# Nanobody variants against a SirA family protein

The target was a SirA family protein from Micrococcales, possibly a single domain of it.

Target sequence: MGADCPVEFDTTGARCVTMLVKIRARLAELPVGGRLVVVSDDPTSVYDLPAWCHMTHHAYVGVSHEGNIMRHTLEVTPDSVRTATGRPWARPSSEDA

Starting nanobody, numbered sequentially rather than by an antibody scheme: EVQLVESGGGVVQPGGSLRLSCAASGFTSSIYSVWWYRQAAGIERELIASIFRGGIIDYVDSVKGRFTISRDNSENTMYLQMNSLRAEDTGLYYCAAVRSTWRGGRRRFNEYWGQGTLVTVSS

Predicted starting complex, target first:
């Protein structure tokens, strides 16, 4: 069987117009419990990736810093919003309080 | 008072265009990610587009190429330009603003939602 190691995805130096599309696509390929390590030198990533995980129901496991480089660990959960075409997933109806 | 107010919804014919606005008051929206959702009758709310604090933009496949999200930080306002509208785009459109912060060693989220603006695409 393949390894259970997290998959690394490097966004350093990238213009990030397409970064979340690529992160979304990578996470959609992982099973529940699968992890993705996102490597970024963008200081706003410490705010944006946790917010994205919150809104899409992925787990934001944590971040490690090495100088200007951040390694964000994201995890797929049973409630994660997947980006499969034709799936009109939204936030659960529990938001209707 | 903190709020988000959507506007710009209405009735259009298929193939038409609308521009939705999401005006923030009581907070600086430029330090938030901004999210557009829609909800058609009888189905769950669907994420359609987002724009992040760092400028990253994401669209779901069903609207890519037709919808454009943007923000104007000087007006504290976010926009959704909707072109080539189809009947299946009919629904109530919501914006949300979300910010992650640290407090007491714990990650927290500030989250604001508008009440929605109605878009109807019909002949």
């Amino acid at each position: 069987m393949g390894a259970d190691c997290p998959v690394e995805f490097d966004t350093t130096g990238a213009r990030c117009v397409t970064m979340l599309v690529k992160i979304r696509a990578r996470l959609a390929e992982l099973p529940v419990g699968g992890r993705l390590v996102v490597v970024s030198d963008d200081p706003t990533s410490v705010y944006d990736l946790p917010a994205w995980c919150h809104m899409t129901h992925h787990a934001y496991v944590g971040v490690s810093h090495e100088g200007n480089i951040m390694r964000h660990t994201l995890e797929v959960t049973p409630d994660s919003v997947r980006t499969a075409t034709g799936r009109p997933w939204a936030r659960p109806s529990s938001e209707d309080a | 008072e903190v709020q988000l107010v959507e506007s710009g919804g209405g009735v259009v014919q298929p193939g038409g265009s609308l521009r939705l606005s999401c005006a923030a008051s009581g907070f600086t929206s430029s330090i938030y990610s901004v999210w557009w959702y829609r909800q058609a009758a009888g189905i769950e709310r669907e994420l359609i587009a987002s724009i992040f604090r760092g400028g990253i933009i994401d669209y779901v496949d069903s609207v890519k190429g037709r919808f454009t999200i943007s923000r104007d930080n000087s007006e504290n306002t976010m926009y959704l330009q909707m072109n080539s509208l189809r009947a299946e785009d009919t629904g109530l459109y919501y914006c949300a603003a979300v910010r992650s912060t640290w407090r007491g060693g714990r990650r927290r989220f500030n989250e604001y939602w508008g009440q929605g603006t109605l878009v109807t695409v019909s002949s």

Nothing was measured experimentally; all structures and binding effects are computational predictions.

## 1. Glutamate 111 to serine

Changing glutamate 111 to serine in CDR3 of the starting design, the first template, was predicted to destabilize the complex. Glu111 had hydrogen-bonded to target His54. Serine is probably too short to reach that partner, although the mutant could not be placed reliably enough to check. The edit was dropped.

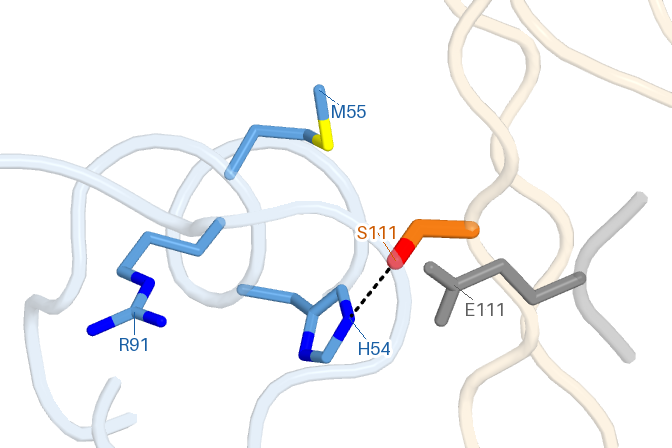
Glutamate 111 to serine, with the old side chain in gray, the new one in orange, and target His54, Met55 and Arg91 in blue. In every panel, a dashed line is a polar contact in that particular model; the text counts only contacts that most of the models share.

## 2. Isoleucine 57 to glutamate

The CDR2 mutant carrying isoleucine 57 to glutamate was expected to be a stronger binder and became the template. Ile57 had only grazed target Val17, and Glu57 made no lasting contact. Binder Trp35 also lost its packing against target Thr56, as did binder Ile56 against target Met19 and Leu20. These contacts did not explain the gain.

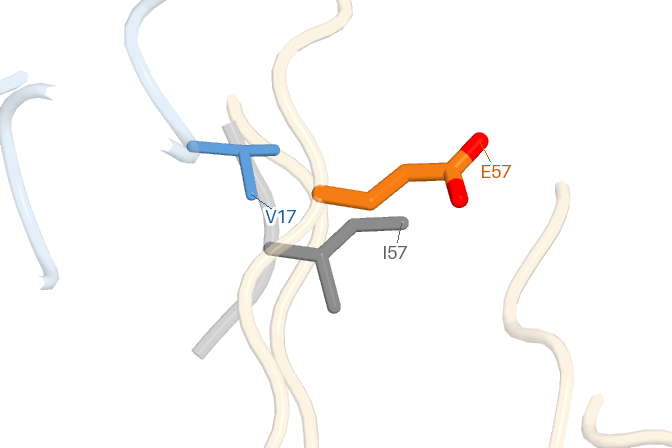
Isoleucine 57 to glutamate, beside target Val17.

## 3. Serine 100 to valine

In CDR3, serine 100 to valine was predicted to stabilize the complex. Serine had made only glancing contact, whereas valine packed against target Tyr47, Pro50 and Ala51, a largely nonpolar helical patch that plausibly suited its methyl groups. The pose shifted, bringing binder Trp35 onto target Ala51 and binder Ile56 onto target Met19, while binder Trp102 gained a hydrogen bond to the target's Val46 backbone. The edit was carried forward.

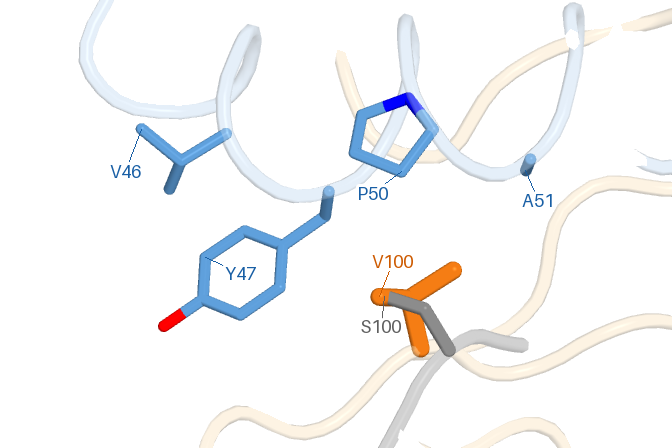
Serine 100 to valine, with target Val46, Tyr47, Pro50 and Ala51.

## 4. Arginine 107 to proline

A stronger binder was expected from arginine 107 to proline, also in CDR3. Proline kept arginine's packing against target Pro50 and Tyr60 but gave up its hydrogen bond to the Tyr60 backbone. Binder Trp102 left target Tyr47 and settled against Val46 and Val63, and binder Ile56 exchanged target Met19 for Cys16. A compact, rigid residue may have shaped the loop so that Trp102 sat better. This mutant became the template.

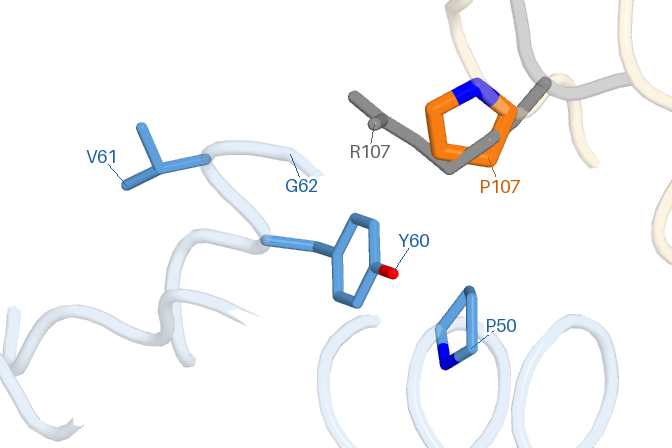
Arginine 107 to proline, with target Pro50, Tyr60, Val61 and Gly62.

## 5. Proline 107 to tyrosine

Taking proline 107 to tyrosine was predicted to destabilize the complex severely. Tyrosine still lay against target Pro50 and Tyr60 and added a hydrogen bond to the target's Val46 backbone. However, binder Trp102 lost its own bond to that backbone, along with its packing against Val46 and Tyr60. The bulky ring apparently competed with a more valuable neighbor, and Pro107 stayed.

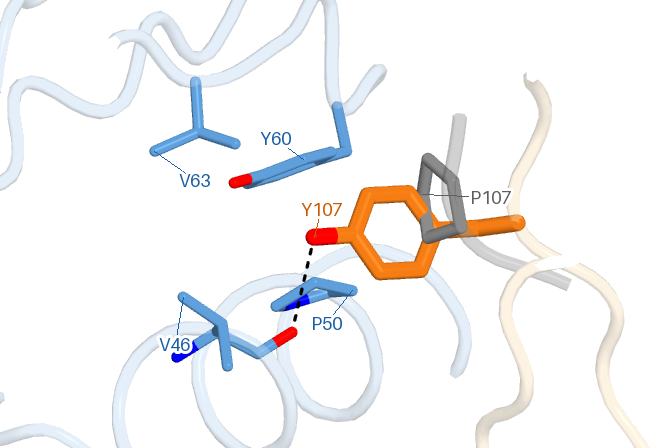
Proline 107 to tyrosine, among target Val46, Pro50, Tyr60 and Val63.

## 6. Tryptophan 102 to isoleucine

With tryptophan 102 to isoleucine in CDR3, the nanobody was expected to be a weaker binder. The indole had covered target Val46, Tyr60 and Val63 and bonded to the Val46 backbone. Isoleucine, smaller and without a side-chain donor, merely brushed Val46, which probably explained the loss. Binder Lys64 also came near target Arg24, another positive charge. Trp102 was retained.

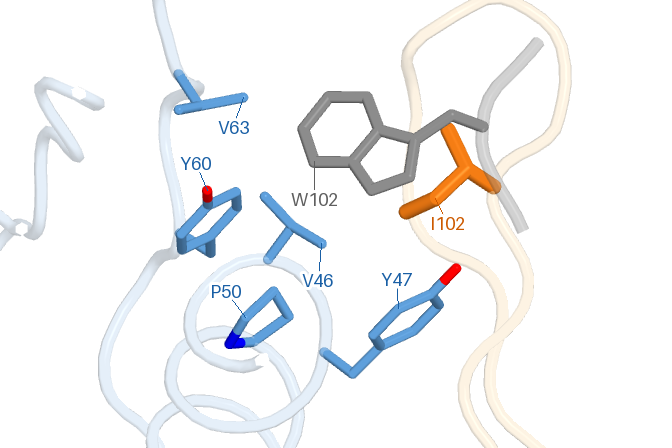
Tryptophan 102 to isoleucine, with target Val46, Tyr47, Pro50, Tyr60 and Val63.

## 7. Glutamate 57 to isoleucine

Reverting glutamate 57 to isoleucine left predicted binding about the same. Either residue only skimmed target Val17. The earlier advantage of glutamate thus did not show with the altered CDR3, suggesting that it depended on context rather than on a direct interaction. The template kept Glu57.

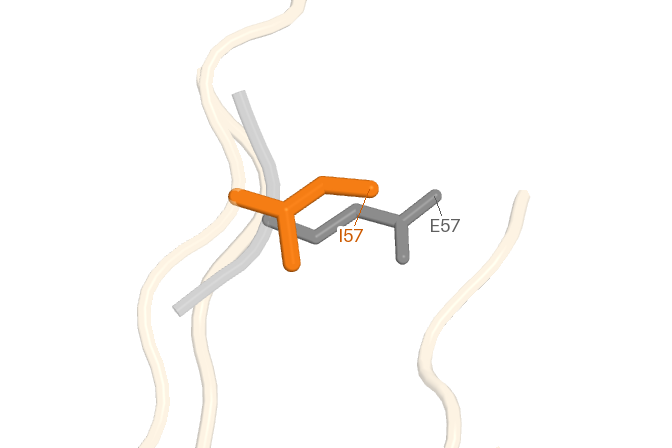
Glutamate 57 to isoleucine, with no target residue near enough to draw.

## 8. Tryptophan 35 to tyrosine

The CDR1 edit tryptophan 35 to tyrosine was expected to give a much weaker binder and was set aside. Trp35 had rested against target Ala51, Trp52 and Met55. In a shifted pose, tyrosine packed only against Met55 and hydrogen-bonded to the Trp52 backbone. Binder Val98 reached target Ala51 and binder Trp102 reached target Tyr47, but these additions seemingly could not replace the broad nonpolar face of the indole.

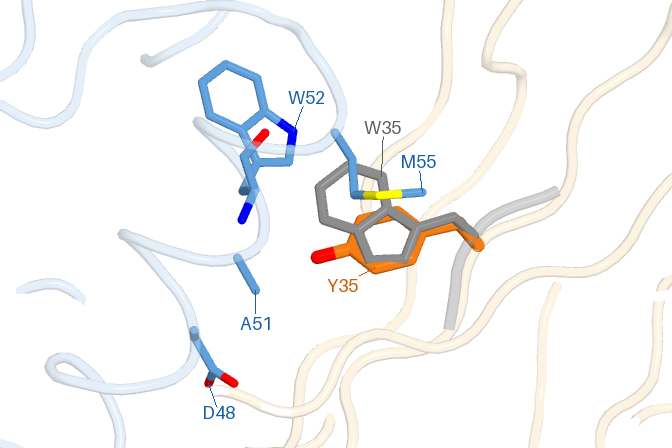
Tryptophan 35 to tyrosine near target Asp48, Ala51, Trp52 and Met55, with the old binder laid onto the new pose.

## 9. Glutamate 111 to glycine

Strong destabilization was predicted for glutamate 111 to glycine. Removing the side chain eliminated the hydrogen bond to target His54 and left only a faint contact with target Trp89. The pose moved, and binder Trp102 lost target Val63. Together with the serine mutant, this suggested a need for a polar side chain long enough to reach His54. Glu111 remained.

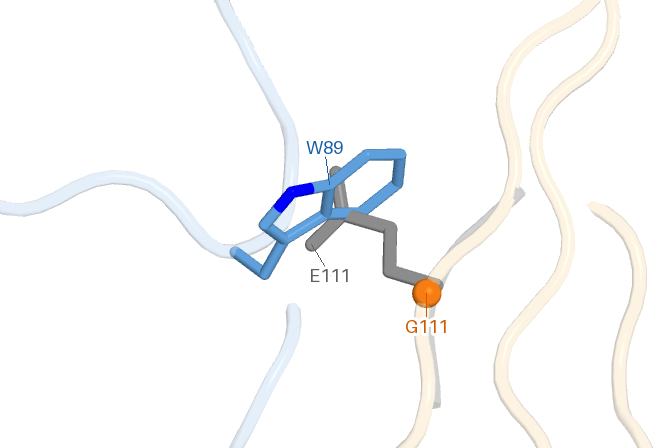
Glutamate 111 to glycine near target Trp89, with the old binder superimposed on the new pose.

## 10. Tryptophan 35 to glutamate

Changing tryptophan 35 to glutamate was predicted to destabilize the complex greatly, and the template stood. No dependable binding arrangement emerged, so the new contacts were unknown. A charged carboxylate would likely be costly to bury against target Ala51, Trp52 and Met55, and it offers little of tryptophan's packing surface.

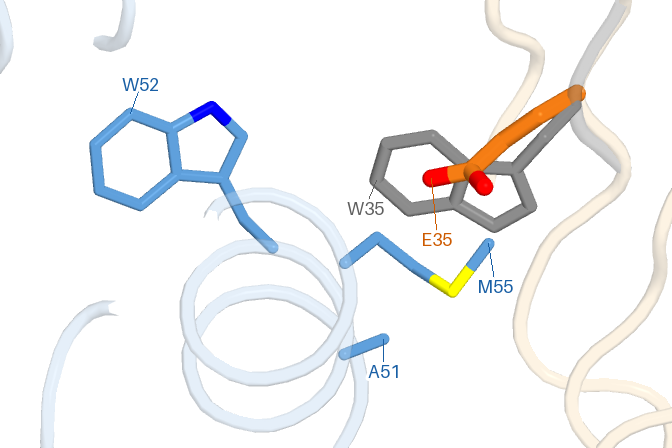
Tryptophan 35 to glutamate, laid onto the template's pose beside target Ala51, Trp52 and Met55.

## 11. Phenylalanine 52 to glycine

A far weaker binder was expected after changing phenylalanine 52 to glycine in CDR2. The phenyl ring had packed against target Leu20, Asp48 and Trp52. The mutant's placement was uncertain, but deleting the side chain presumably left that surface uncovered and may have loosened the loop. The edit was discarded.

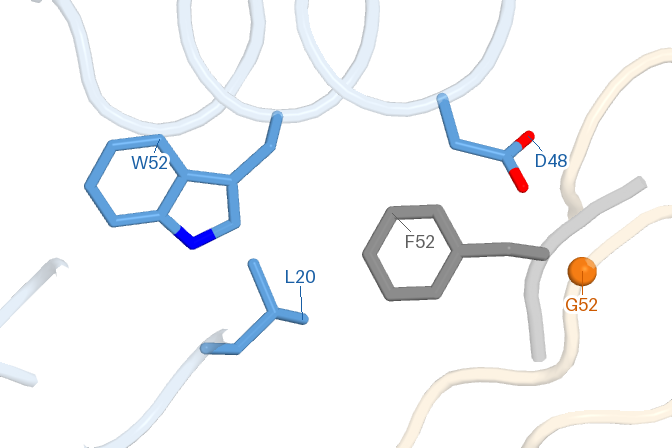
Phenylalanine 52 to glycine, laid onto the template's pose beside target Leu20, Asp48 and Trp52.

## 12. Phenylalanine 52 to arginine

The edit phenylalanine 52 to arginine was predicted to destabilize the complex sharply, again without a trustworthy pose. Arginine is large and could in principle pair with target Asp48, yet it was no substitute for the ring. The surface formed by target Leu20 and Trp52 appeared to need a nonpolar partner, and binder Phe52 stayed.

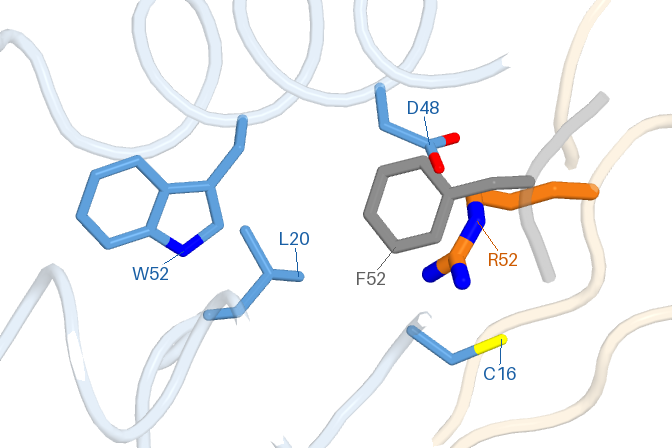
Phenylalanine 52 to arginine, with target Cys16, Leu20, Asp48 and Trp52.

## 13. Arginine 53 to leucine

In CDR2, arginine 53 to leucine made no appreciable difference to predicted stability and was not adopted. Leucine preserved the packing against target Tyr47 and added some against Asp48. Both residues hydrogen-bonded to target Asp48 through their own backbone, which may explain why the side chain's charge mattered so little.

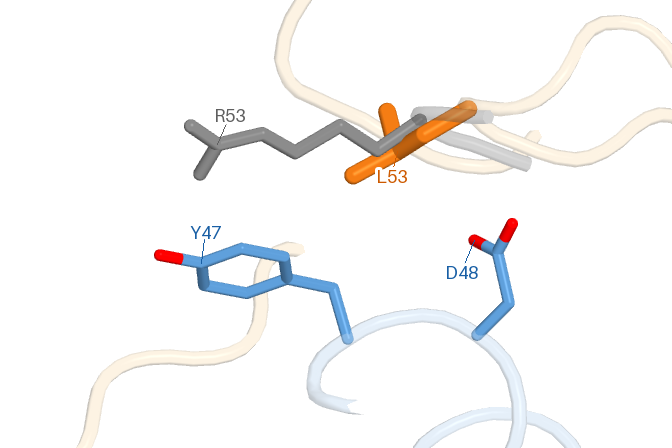
Arginine 53 to leucine, next to target Tyr47 and Asp48.

## 14. Aspartate 58 to tyrosine

The mutant with aspartate 58 to tyrosine in CDR2 was expected to bind about as well as the template. Asp58 had touched target Leu20 and formed a salt bridge with Arg24. Tyrosine spread across target Leu20, Val21 and Arg24 and hydrogen-bonded to the arginine, while binder Glu44 met target Pro88. Wider packing may have offset the lost charge pair. Asp58 was kept.

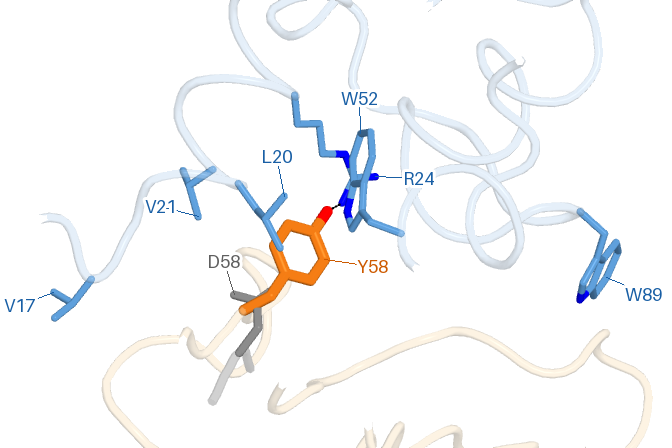
Aspartate 58 to tyrosine, with target residues including Leu20, Val21 and Arg24.

## 15. Valine 100 to isoleucine

Enlarging valine 100 to isoleucine was expected to produce a weaker binder. In this template valine contacted target Tyr47 and Ala51. Isoleucine added target Pro50, and binder Val98 gained target Ala51, so lost contacts could not explain the result. Since valine had also outranked serine, the site may have had comfortable room for only a small nonpolar group. Val100 remained.

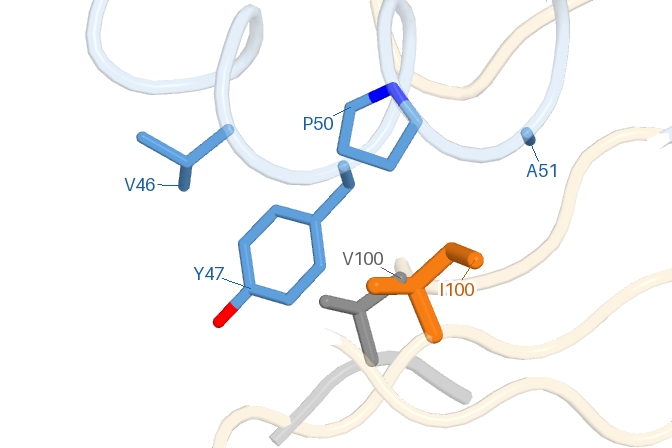
Valine 100 to isoleucine, facing target Val46, Tyr47, Pro50 and Ala51.

## 16. Phenylalanine 52 to leucine

Predicted stability was essentially unchanged by phenylalanine 52 to leucine. Leucine held on to target Leu20 and Asp48 but not target Trp52, and binder Ile56 picked up target Met19. Set against glycine and arginine, this implied that hydrophobic bulk mattered more here than aromaticity. The template kept phenylalanine.

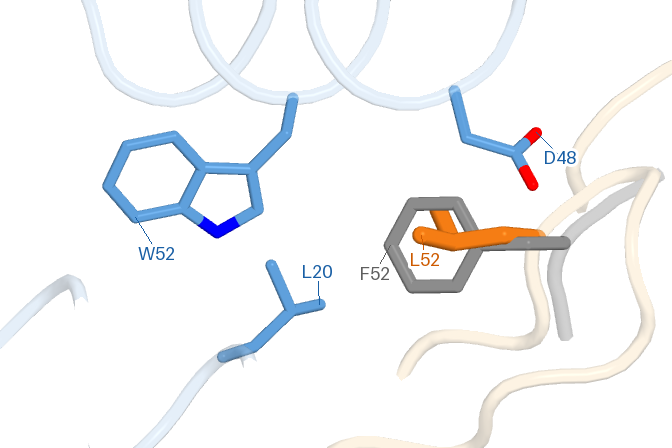
Phenylalanine 52 to leucine, with target Leu20, Asp48 and Trp52.

## 17. Isoleucine 56 to serine

Changing isoleucine 56 to serine in CDR2 was predicted neither to stabilize nor to destabilize the complex noticeably. Isoleucine had leaned on target Cys16 and Val17. Serine maintained the Val17 contact and hydrogen-bonded to the Cys16 backbone, apparently an even trade of packing for a polar interaction. The edit was not carried forward.

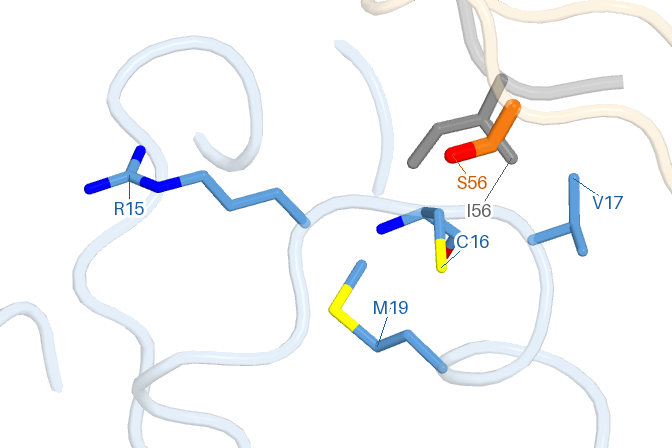
Isoleucine 56 to serine, near target Arg15, Cys16, Val17 and Met19.

## 18. Phenylalanine 109 to tyrosine

The CDR3 edit phenylalanine 109 to tyrosine was expected to yield a binder of similar strength. Both rings packed against target Pro50 and His54. Tyrosine added a hydrogen bond to the Pro50 backbone, and binder Glu44 formed a salt bridge with target Arg91. These polar gains may only have repaid the cost of shedding water. Phe109 stayed.

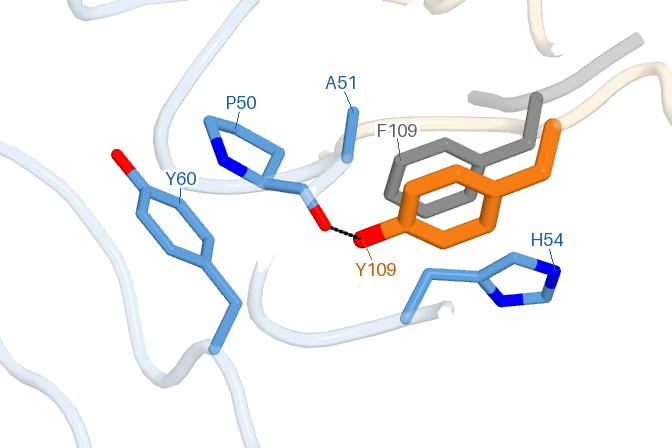
Phenylalanine 109 to tyrosine, with target Pro50, Ala51, His54 and Tyr60.

## 19. Phenylalanine 109 to tryptophan

Taking phenylalanine 109 to tryptophan was predicted to destabilize the complex, and the edit was dropped. Like tyrosine, tryptophan retained the packing against target Pro50 and His54 and bonded to the Pro50 backbone. The contacts gave no clear cause, though the larger indole may have fitted less easily than a single ring.

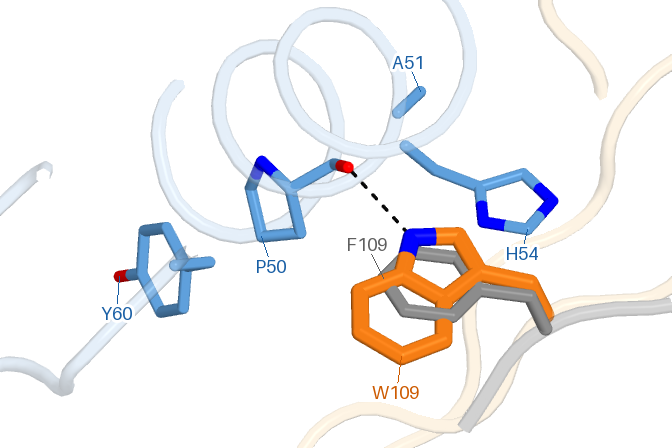
Phenylalanine 109 to tryptophan, beside target Pro50, Ala51, His54 and Tyr60.

## The resulting design and the target's preferences

The best design combined isoleucine 57 to glutamate, serine 100 to valine and arginine 107 to proline. It was expected to be a much stronger binder than the start, and its interface was modelled with moderate confidence.

Final sequence: EVQLVESGGGVVQPGGSLRLSCAASGFTSSIYSVWWYRQAAGIERELIASIFRGGIEDYVDSVKGRFTISRDNSENTMYLQMNSLRAEDTGLYYCAAVRVTWRGGRPRFNEYWGQGTLVTVSS

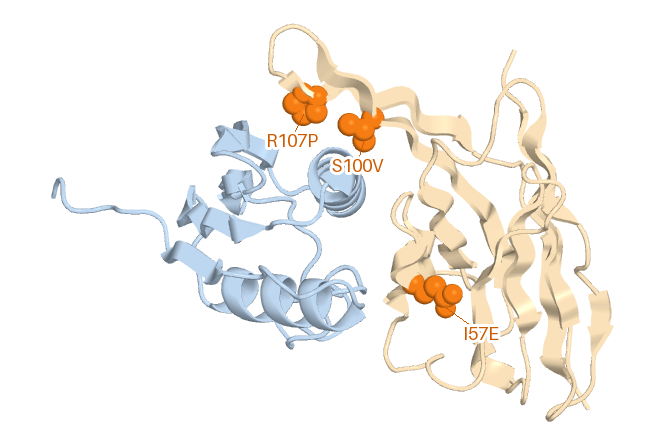
The whole final complex, with the target in pale blue, the binder in pale orange and the side chains that differ from the start as orange spheres.

The predictions favored a hydrophobic core against the target's helices: tryptophan at binder position 35 over target Ala51, Trp52 and Met55, and phenylalanine or leucine at binder position 52 against target Leu20. In CDR3 they favored a small nonpolar valine at 100, tryptophan at 102 for both packing and a bond to the target backbone, a compact proline at 107, a single aromatic ring at 109, and glutamate at 111 to reach target His54. Binder positions 53, 56, 57 and 58 tolerated the alternatives tried.

The predictions argued against charge at 35 or 52 in the forms tried, tyrosine at 35, glycine at 52, smaller side chains at 102 or 111, and extra bulk at 100, 107 or 109 beyond the sizes above. Added hydrogen bonds did not by themselves improve predicted binding, and they were a poor trade when the packing supplied by binder Trp35 or Trp102 was lost.